Minibinder variants against a histone acetyltransferase

The target is a histone acetyltransferase from Bilateria.

Target sequence: MQNDVNQDAGEQRRQSIQRAIQSLMHACQCKDANCRLHSCQKMKRVVAHTKSCRRKTNGGCPICKQLIALCCYHAKHCNENKCLVPFCQQLKQKLRQRRLQQRLRQAQMLRRRMALMAGNQYEARSNLAKGG

Starting minibinder sequence: SRAHRRKIVYFIRGAVNEAAEGMSPGRARLAYRVFNGIIEAIENDPSLSTIEIIGMIMRGEEIVGNEELEELMREVLFFILFN

This is the structural model for those sequences.
Amino acid sequence: MQNDVNQDAGEQRRQSIQRAIQSLMHACQCKDANCRLHSCQKMKRVVAHTKSCRRKTNGGCPICKQLIALCCYHAKHCNENKCLVPFCQQLKQKLRQRRLQQRLRQAQMLRRRMALMAGNQYEARSNLAKGG
Amino acid sequence: SRAHRRKIVYFIRGAVNEAAEGMSPGRARLAYRVFNGIIEAIENDPSLSTIEIIGMIMRGEEIVGNEELEELMREVLFFILFN
Repeated sequence: MQNDVNQDAGEQRRQSIQRAIQSLMHACQCKDANCRLHSCQKMKRVVAHTKSCRRKTNGGCPICKQLIALCCYHAKHCNENKCLVPFCQQLKQKLRQRRLQQRLRQAQMLRRRMALMAGNQYEARSNLAKGG
Repeated sequence: SRAHRRKIVYFIRGAVNEAAEGMSPGRARLAYRVFNGIIEAIENDPSLSTIEIIGMIMRGEEIVGNEELEELMREVLFFILFN
């Protein structure tokens, strides 16, 4: 079954993302400069790079771009108020604002549709009264 | 890290195969041509750096221009950089 092999690959990719997120969370709180975990040392280097990189927000640094993307992925599912993952607080606030703005637009569209329906009812009633 | 490179190739193939199911035949042929070339480069050039591989994948995404492929390749890029 070739599909089982492809499903395994996709599942392995998603598992590696979860490991990457756990490594990021660990590295952000880990105070041991000589931590034995290779993943911790690697992630500390990446996080330290992003703090000094001048090209991180302009999209010119692929390392920073991927770290920010990983942080975004994490922030969508993070409920921790004091999360140490870089950008997590800022990203959660932006996601909350976008959700609120979408709800406000939906409410405004509903009010406009109700006003149009009320106008259509009035126009139809007016046409009947005039007889043509 | 030969094992790391083999996993990268495995993940690229899986991502392309999965995304191609939702593509037109012409888009799928393009995706396979581009990413098979990238796979061949990864397999045959041990001097390629992590940054170069990431760049090749990102360029391939731009050439193909498919949203699902872009999402799946982001998973591969995370593996390359963070694992």

The structures and binding effects described here are all model predictions, so experiments might show something different.

1. N83V, at the binder's C-terminal tip, leaves predicted binding about the same. The backbone of Asn83 hydrogen-bonds to target Lys42, whereas Val83 rests against target Ser16 and Ala20, and binder Phe78 gains contact with target Gln66. Trading a polar link for packing appears to come out even, so the starting design remains the current lead.

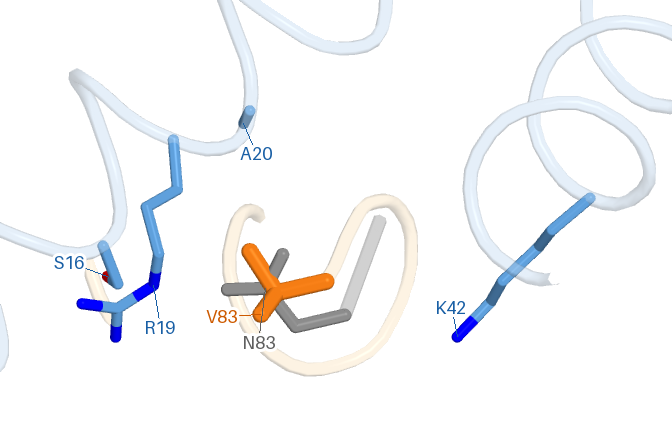
N83V, with the old side chain in gray, the new one in orange, and target Ser16, Arg19, Ala20 and Lys42 in blue. Dashes in these pictures mark polar contacts in a single prediction; the description keeps to bonds found in a majority of the models.

2. With F11E in helix 1, the design is expected to be a much weaker binder. Binder Phe11 lies against target Gln12 and Arg13, while the glutamate variant has no reliable bound arrangement. A negative charge near arginine might look attractive, but it probably cannot replace a broad ring covering the nonpolar stems of these side chains.

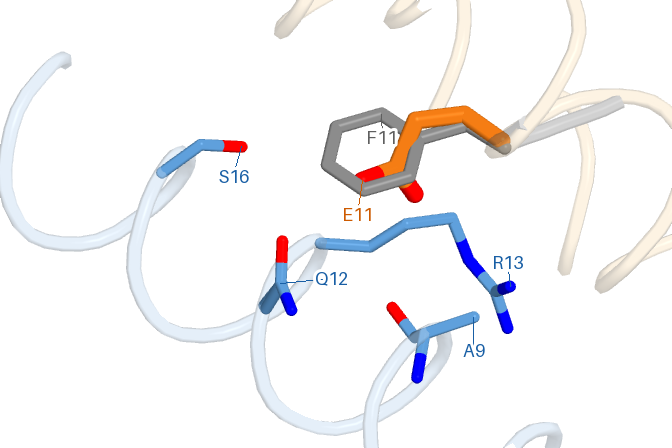
F11E overlaid on the current lead's pose, beside target Ala9, Gln12, Arg13 and Ser16.

3. A15Y, also in helix 1, is expected to give a far weaker binder. Binder Ala15 only grazes target Arg13, and the tyrosine variant cannot be placed on the target with confidence. There may be too little room here for a large ring.

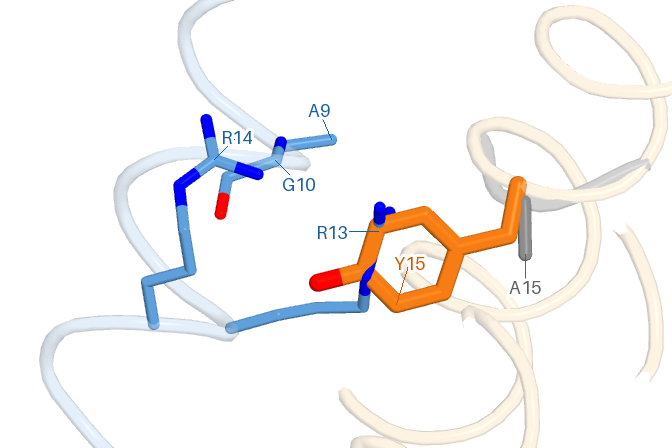
A15Y overlaid on the current lead's pose, near target Ala9, Gly10, Arg13 and Arg14.

4. F82V changes the end of helix 4, and a much weaker binder is expected. Binder Phe82 sits among target Ala20, Met43, Gln66, Leu67 and Leu70, a largely hydrophobic pocket. No dependable complex emerges with valine, which is nonpolar but presumably too short to fill that space.

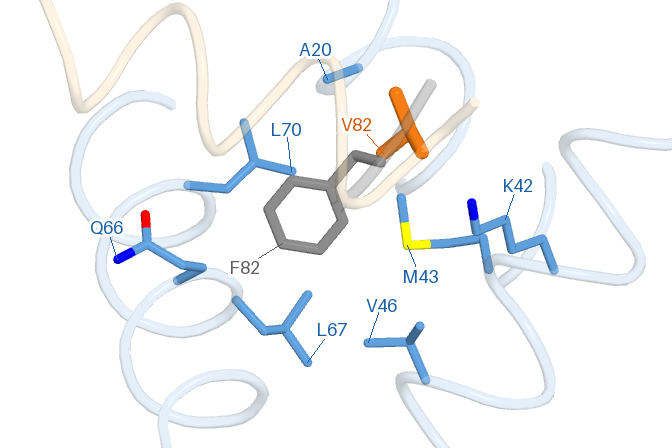
F82V among target Ala20, Met43, Val46, Gln66, Leu67 and Leu70.

5. The C-terminal replacement N83L is expected to make a far weaker binder. Binder Asn83 has its backbone hydrogen bond to target Lys42, but the leucine variant's contacts are uncertain. Valine gives up that bond without a net penalty, so leucine's greater length or different shape is the more plausible problem.

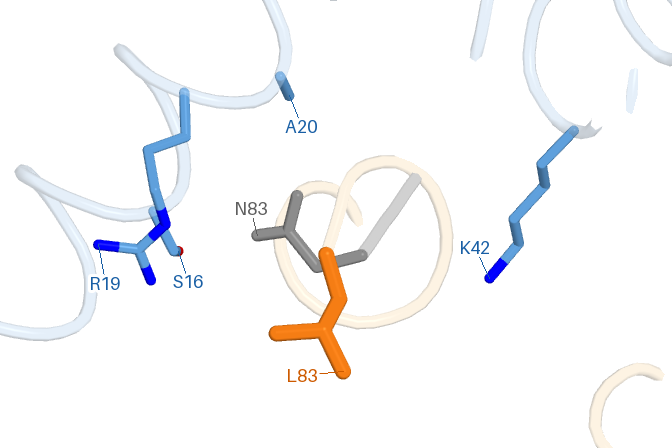
N83L overlaid on the current lead's pose, with target Ser16, Arg19, Ala20 and Lys42.

6. With F82H in helix 4, a much weaker binder is expected. Histidine keeps an aromatic ring where binder Phe82 meets target Met43, Leu67 and Leu70, yet the variant finds no convincing fit. Together with the valine result, this suggests that the pocket needs both bulk and nonpolar character.

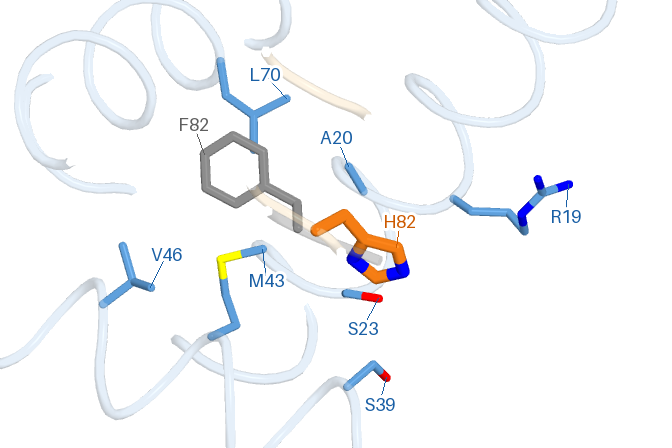
F82H with target residues including Ala20, Met43, Val46 and Leu70.

7. The helix 4 variant R74W is expected to be a far weaker binder. Binder Arg74 makes only glancing contact with target Ala69, and the tryptophan variant's position on the target is unresolved. So slight an original contact does not explain the size of the drop.

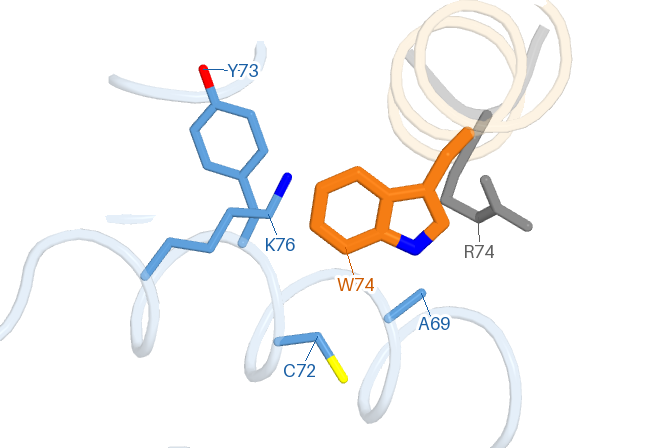
R74W near target Ala69, Cys72, Tyr73 and Lys76.

8. The helix 4 variant L77R is expected to be a stronger binder. Binder Leu77 leans on target Gln66, and Arg77 keeps that contact while adding a hydrogen bond to the same residue. A long stem with a polar tip seems to suit this glutamine, even though hydrogen bonds from binder Tyr10 to the target Val5 backbone and from binder Asn83 to target Lys42 disappear. This variant becomes the current lead.

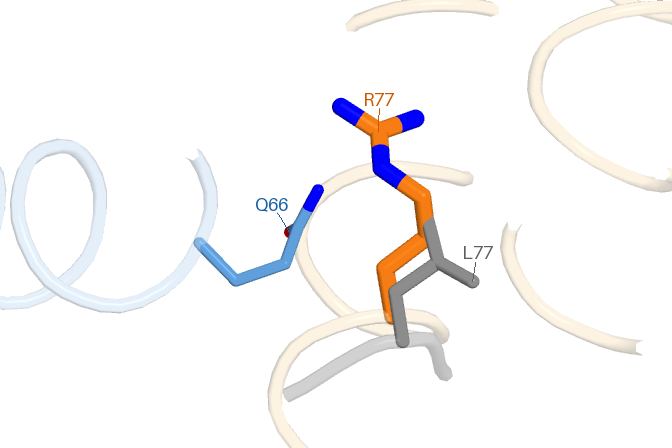
L77R beside target Gln66.

9. R74P, within helix 4, is expected to produce a much weaker binder. In the current lead, Arg74 rests on target Ala69, whereas Pro74 makes no lasting contact with the target. Proline also lacks the backbone amide hydrogen a helix relies on, so it may distort the segment carrying binder Phe78 and Phe82.

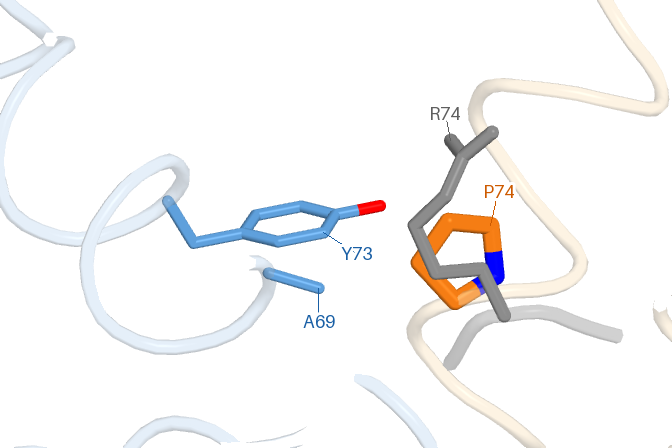
R74P with target Ala69 and Tyr73.

10. With L72K in helix 4, the design is expected to be a stronger binder. Binder Leu72 just brushes target Arg13, and Lys72 puts a positive charge near that arginine. Like charges normally repel, so the contacts do not account for the gain. The current lead now carries L77R+L72K.

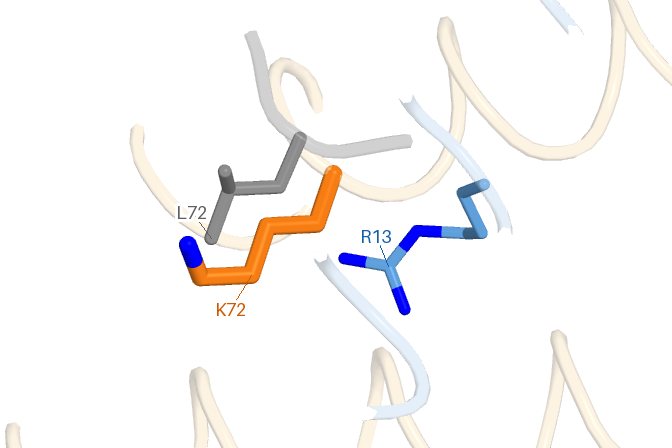
L72K beside target Arg13.

11. R59K in helix 3 is expected to give a binder of similar strength. Neither arginine nor lysine here engages the target consistently, and the positive charge is preserved, which probably explains the indifference. The replacement is not kept.

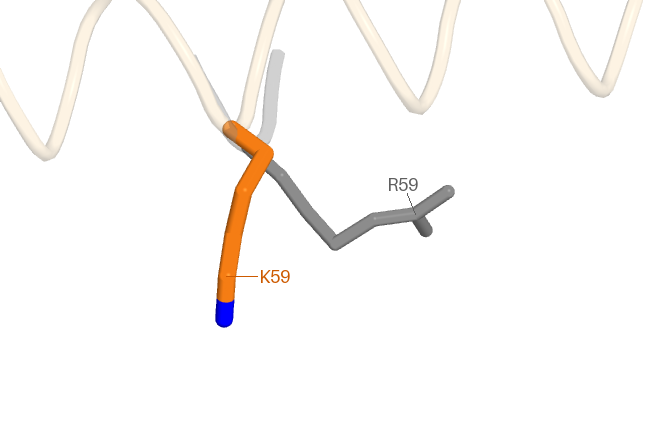
R59K, with no target residue near enough to be drawn.

12. F78I, in helix 4, is expected to make a much stronger binder. Binder Phe78 contacts target Ile17, Ala69 and Leu70, and Ile78 keeps these while also reaching target Tyr73. Binder Arg74 settles against target Ala69 and Tyr73, although binder Phe82 loses touch with target Ala20. The compact, branched side chain may let the helix seat better on this hydrophobic surface. F78I joins the current lead.

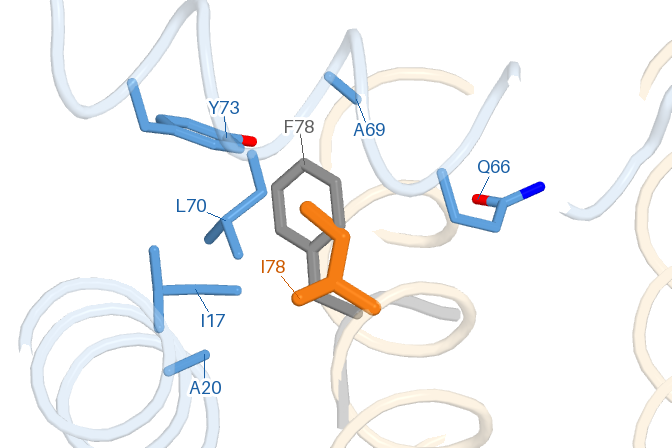
F78I among target Ile17, Ala20, Gln66, Ala69, Leu70 and Tyr73.

13. F11S alters helix 1, and a weaker binder is expected. Where binder Phe11 covers target Gln12 and Arg13, serine hardly reaches Arg13. Hydrogen bonds from binder Lys7 to target Gln12 and from binder Tyr10 to the target Ala9 backbone vanish, as does the contact of binder Ile78 with target Ile17, though binder Ile51 picks up target Pro62. As with glutamate, losing the ring's packing is the likely cost.

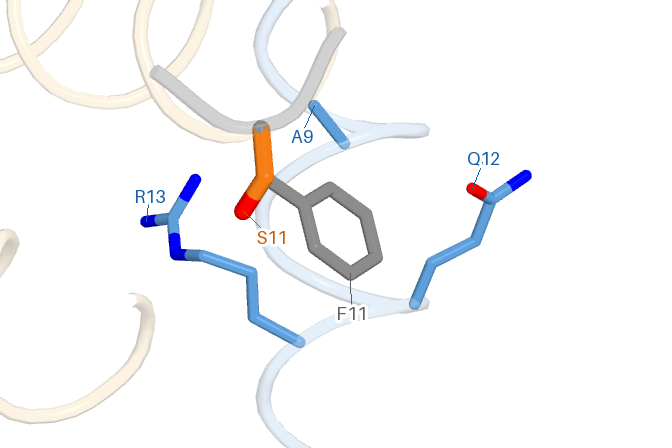
F11S near target Ala9, Gln12 and Arg13.

14. The R77Q variant, changed in helix 4, is expected to be a weaker binder. Like Arg77, binder Gln77 both touches and hydrogen-bonds to target Gln66, so that bond alone does not explain arginine's advantage. The difference may lie nearby, where binder Ile54 parts from target Gln66 and binder Arg74 from target Tyr73.

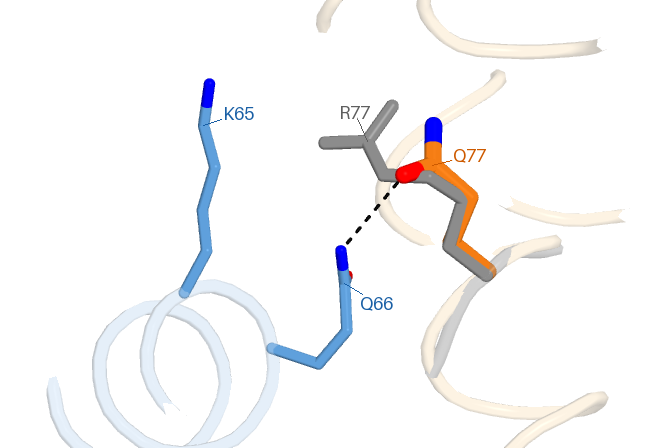
R77Q beside target Lys65 and Gln66.

15. G14S in helix 1 makes little difference to predicted binding. Binder Gly14 skims target Ala9 and Arg13, while Ser14 hydrogen-bonds to Arg13 and binder Met58 gains contact with target Pro62. However, binder Tyr10 and Glu18 lose their hydrogen bonds to the target backbone at Ala9 and Gly10, respectively. The changes seem to cancel, and Gly14 stays.

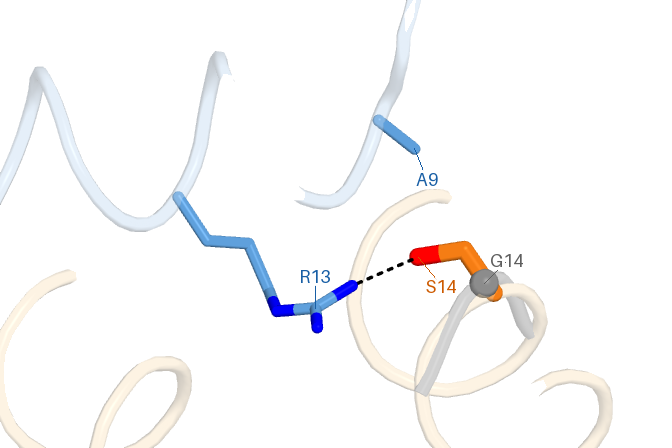
G14S with target Ala9 and Arg13.

16. With E75Q in helix 4, the binder is expected to be about as strong as the current lead. Binder Glu75 lies against target Arg13 and Ile17 and forms a salt bridge with the arginine. Gln75 keeps the packing and substitutes a hydrogen bond, while binder Glu71 hydrogen-bonds to target Tyr73 and binder Lys72 meets target Arg13. These contacts may offset the missing salt bridge, but the replacement is not carried forward.

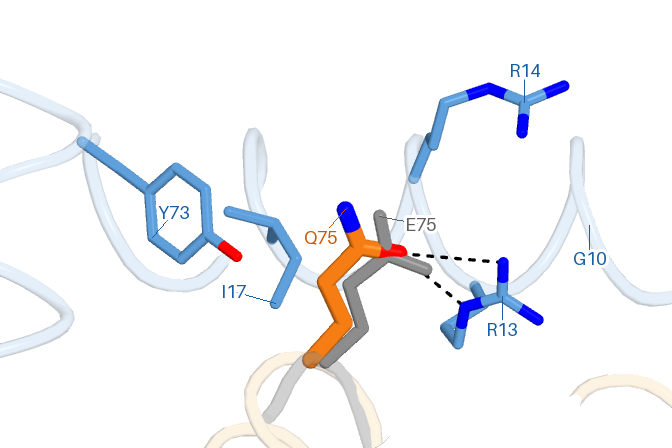
E75Q with target Gly10, Arg13, Arg14, Ile17 and Tyr73.

17. V76Y, in helix 4, is expected to yield a far weaker binder. Binder Val76 scarcely meets target Arg13, whereas Tyr76 presses against it and forms a hydrogen bond, and binder Ile51, Ile54 and Met58 gain contact with target Pro62. Yet binder Phe11 comes off Arg13, and binder Tyr10 and Glu18 lose their hydrogen bonds to the target backbone. G14S loses those same bonds at little cost, so tyrosine may do its harm by competing with Phe11 for the arginine.

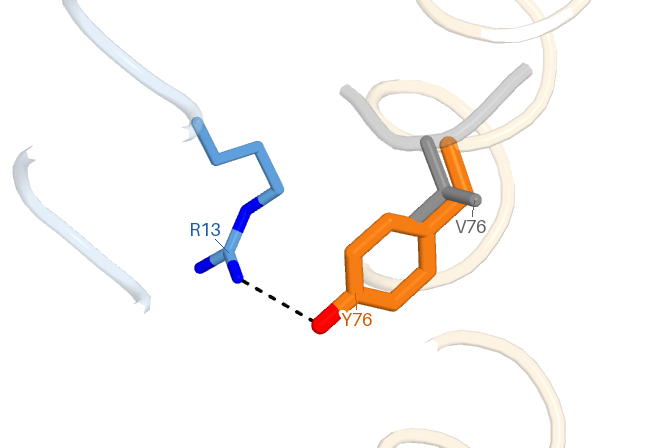
V76Y beside target Arg13.

18. I51L in helix 3 is expected to give neither a stronger nor a weaker binder. Both side chains sit against target Ile63, a hydrophobic contact that apparently tolerates either branching pattern. The current lead keeps Ile51.

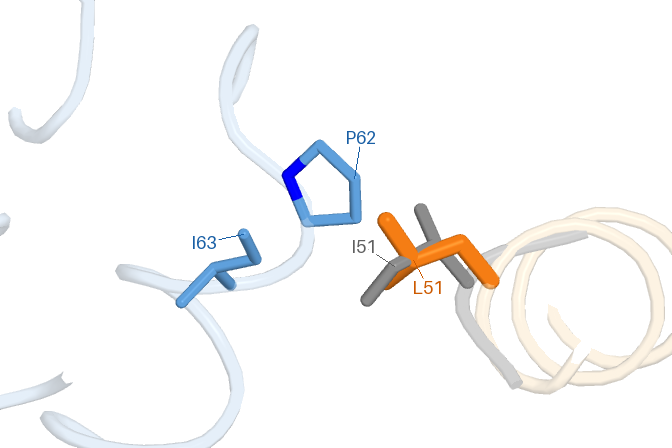
I51L near target Pro62 and Ile63.

The best design overall carries L72K+L77R+F78I. It is expected to be a much stronger binder than the starting design, and its interface is modelled with confidence.

Final sequence: SRAHRRKIVYFIRGAVNEAAEGMSPGRARLAYRVFNGIIEAIENDPSLSTIEIIGMIMRGEEIVGNEELEEKMREVRIFILFN

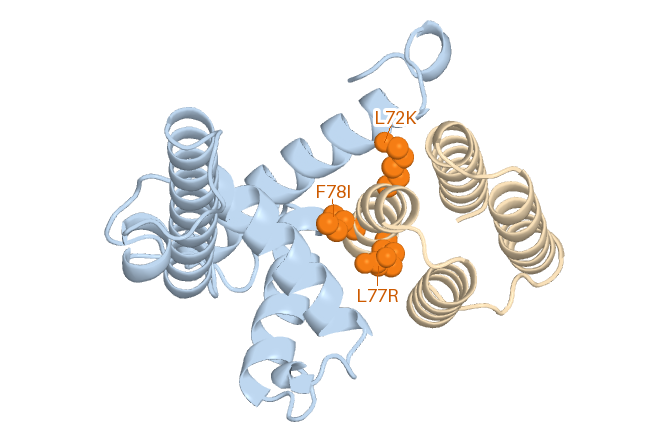
The final complex, with the target in pale blue, the binder in pale orange and the side chains of L72K+L77R+F78I as orange spheres.

Against this target, the predictions favor a well-fitted hydrophobic face on binder helix 4. Position 82 does best with phenylalanine, set among target Met43, Val46, Leu67 and Leu70, while position 78 prefers isoleucine to phenylalanine against target Ile17, Ala69, Leu70 and Tyr73. Alongside them, arginine is the best residue tried at binder position 77, next to target Gln66, and at position 74, next to target Ala69 and Tyr73. Lysine is favored over leucine at binder position 72, for reasons the contacts leave open. Binder Ile51, Ile54, Met58 and Leu81 extend the packing over target Ile63, Lys65 and Gln66, with leucine serving about equally at 51.

On helix 1, the predictions favor keeping the ring of binder Phe11 over target Gln12 and Arg13, flanked by polar contacts from binder Lys7, Tyr10 and Glu18. Either glutamate or glutamine at binder position 75 can partner the same arginine. They disfavor small or acidic residues at binder position 11, smaller or more polar ones at 82, bulky aromatics at 15, 74 and 76, proline at 74 and leucine at 83. An added hydrogen bond to target Arg13 brings no predicted gain when existing helix 1 contacts are lost along the way.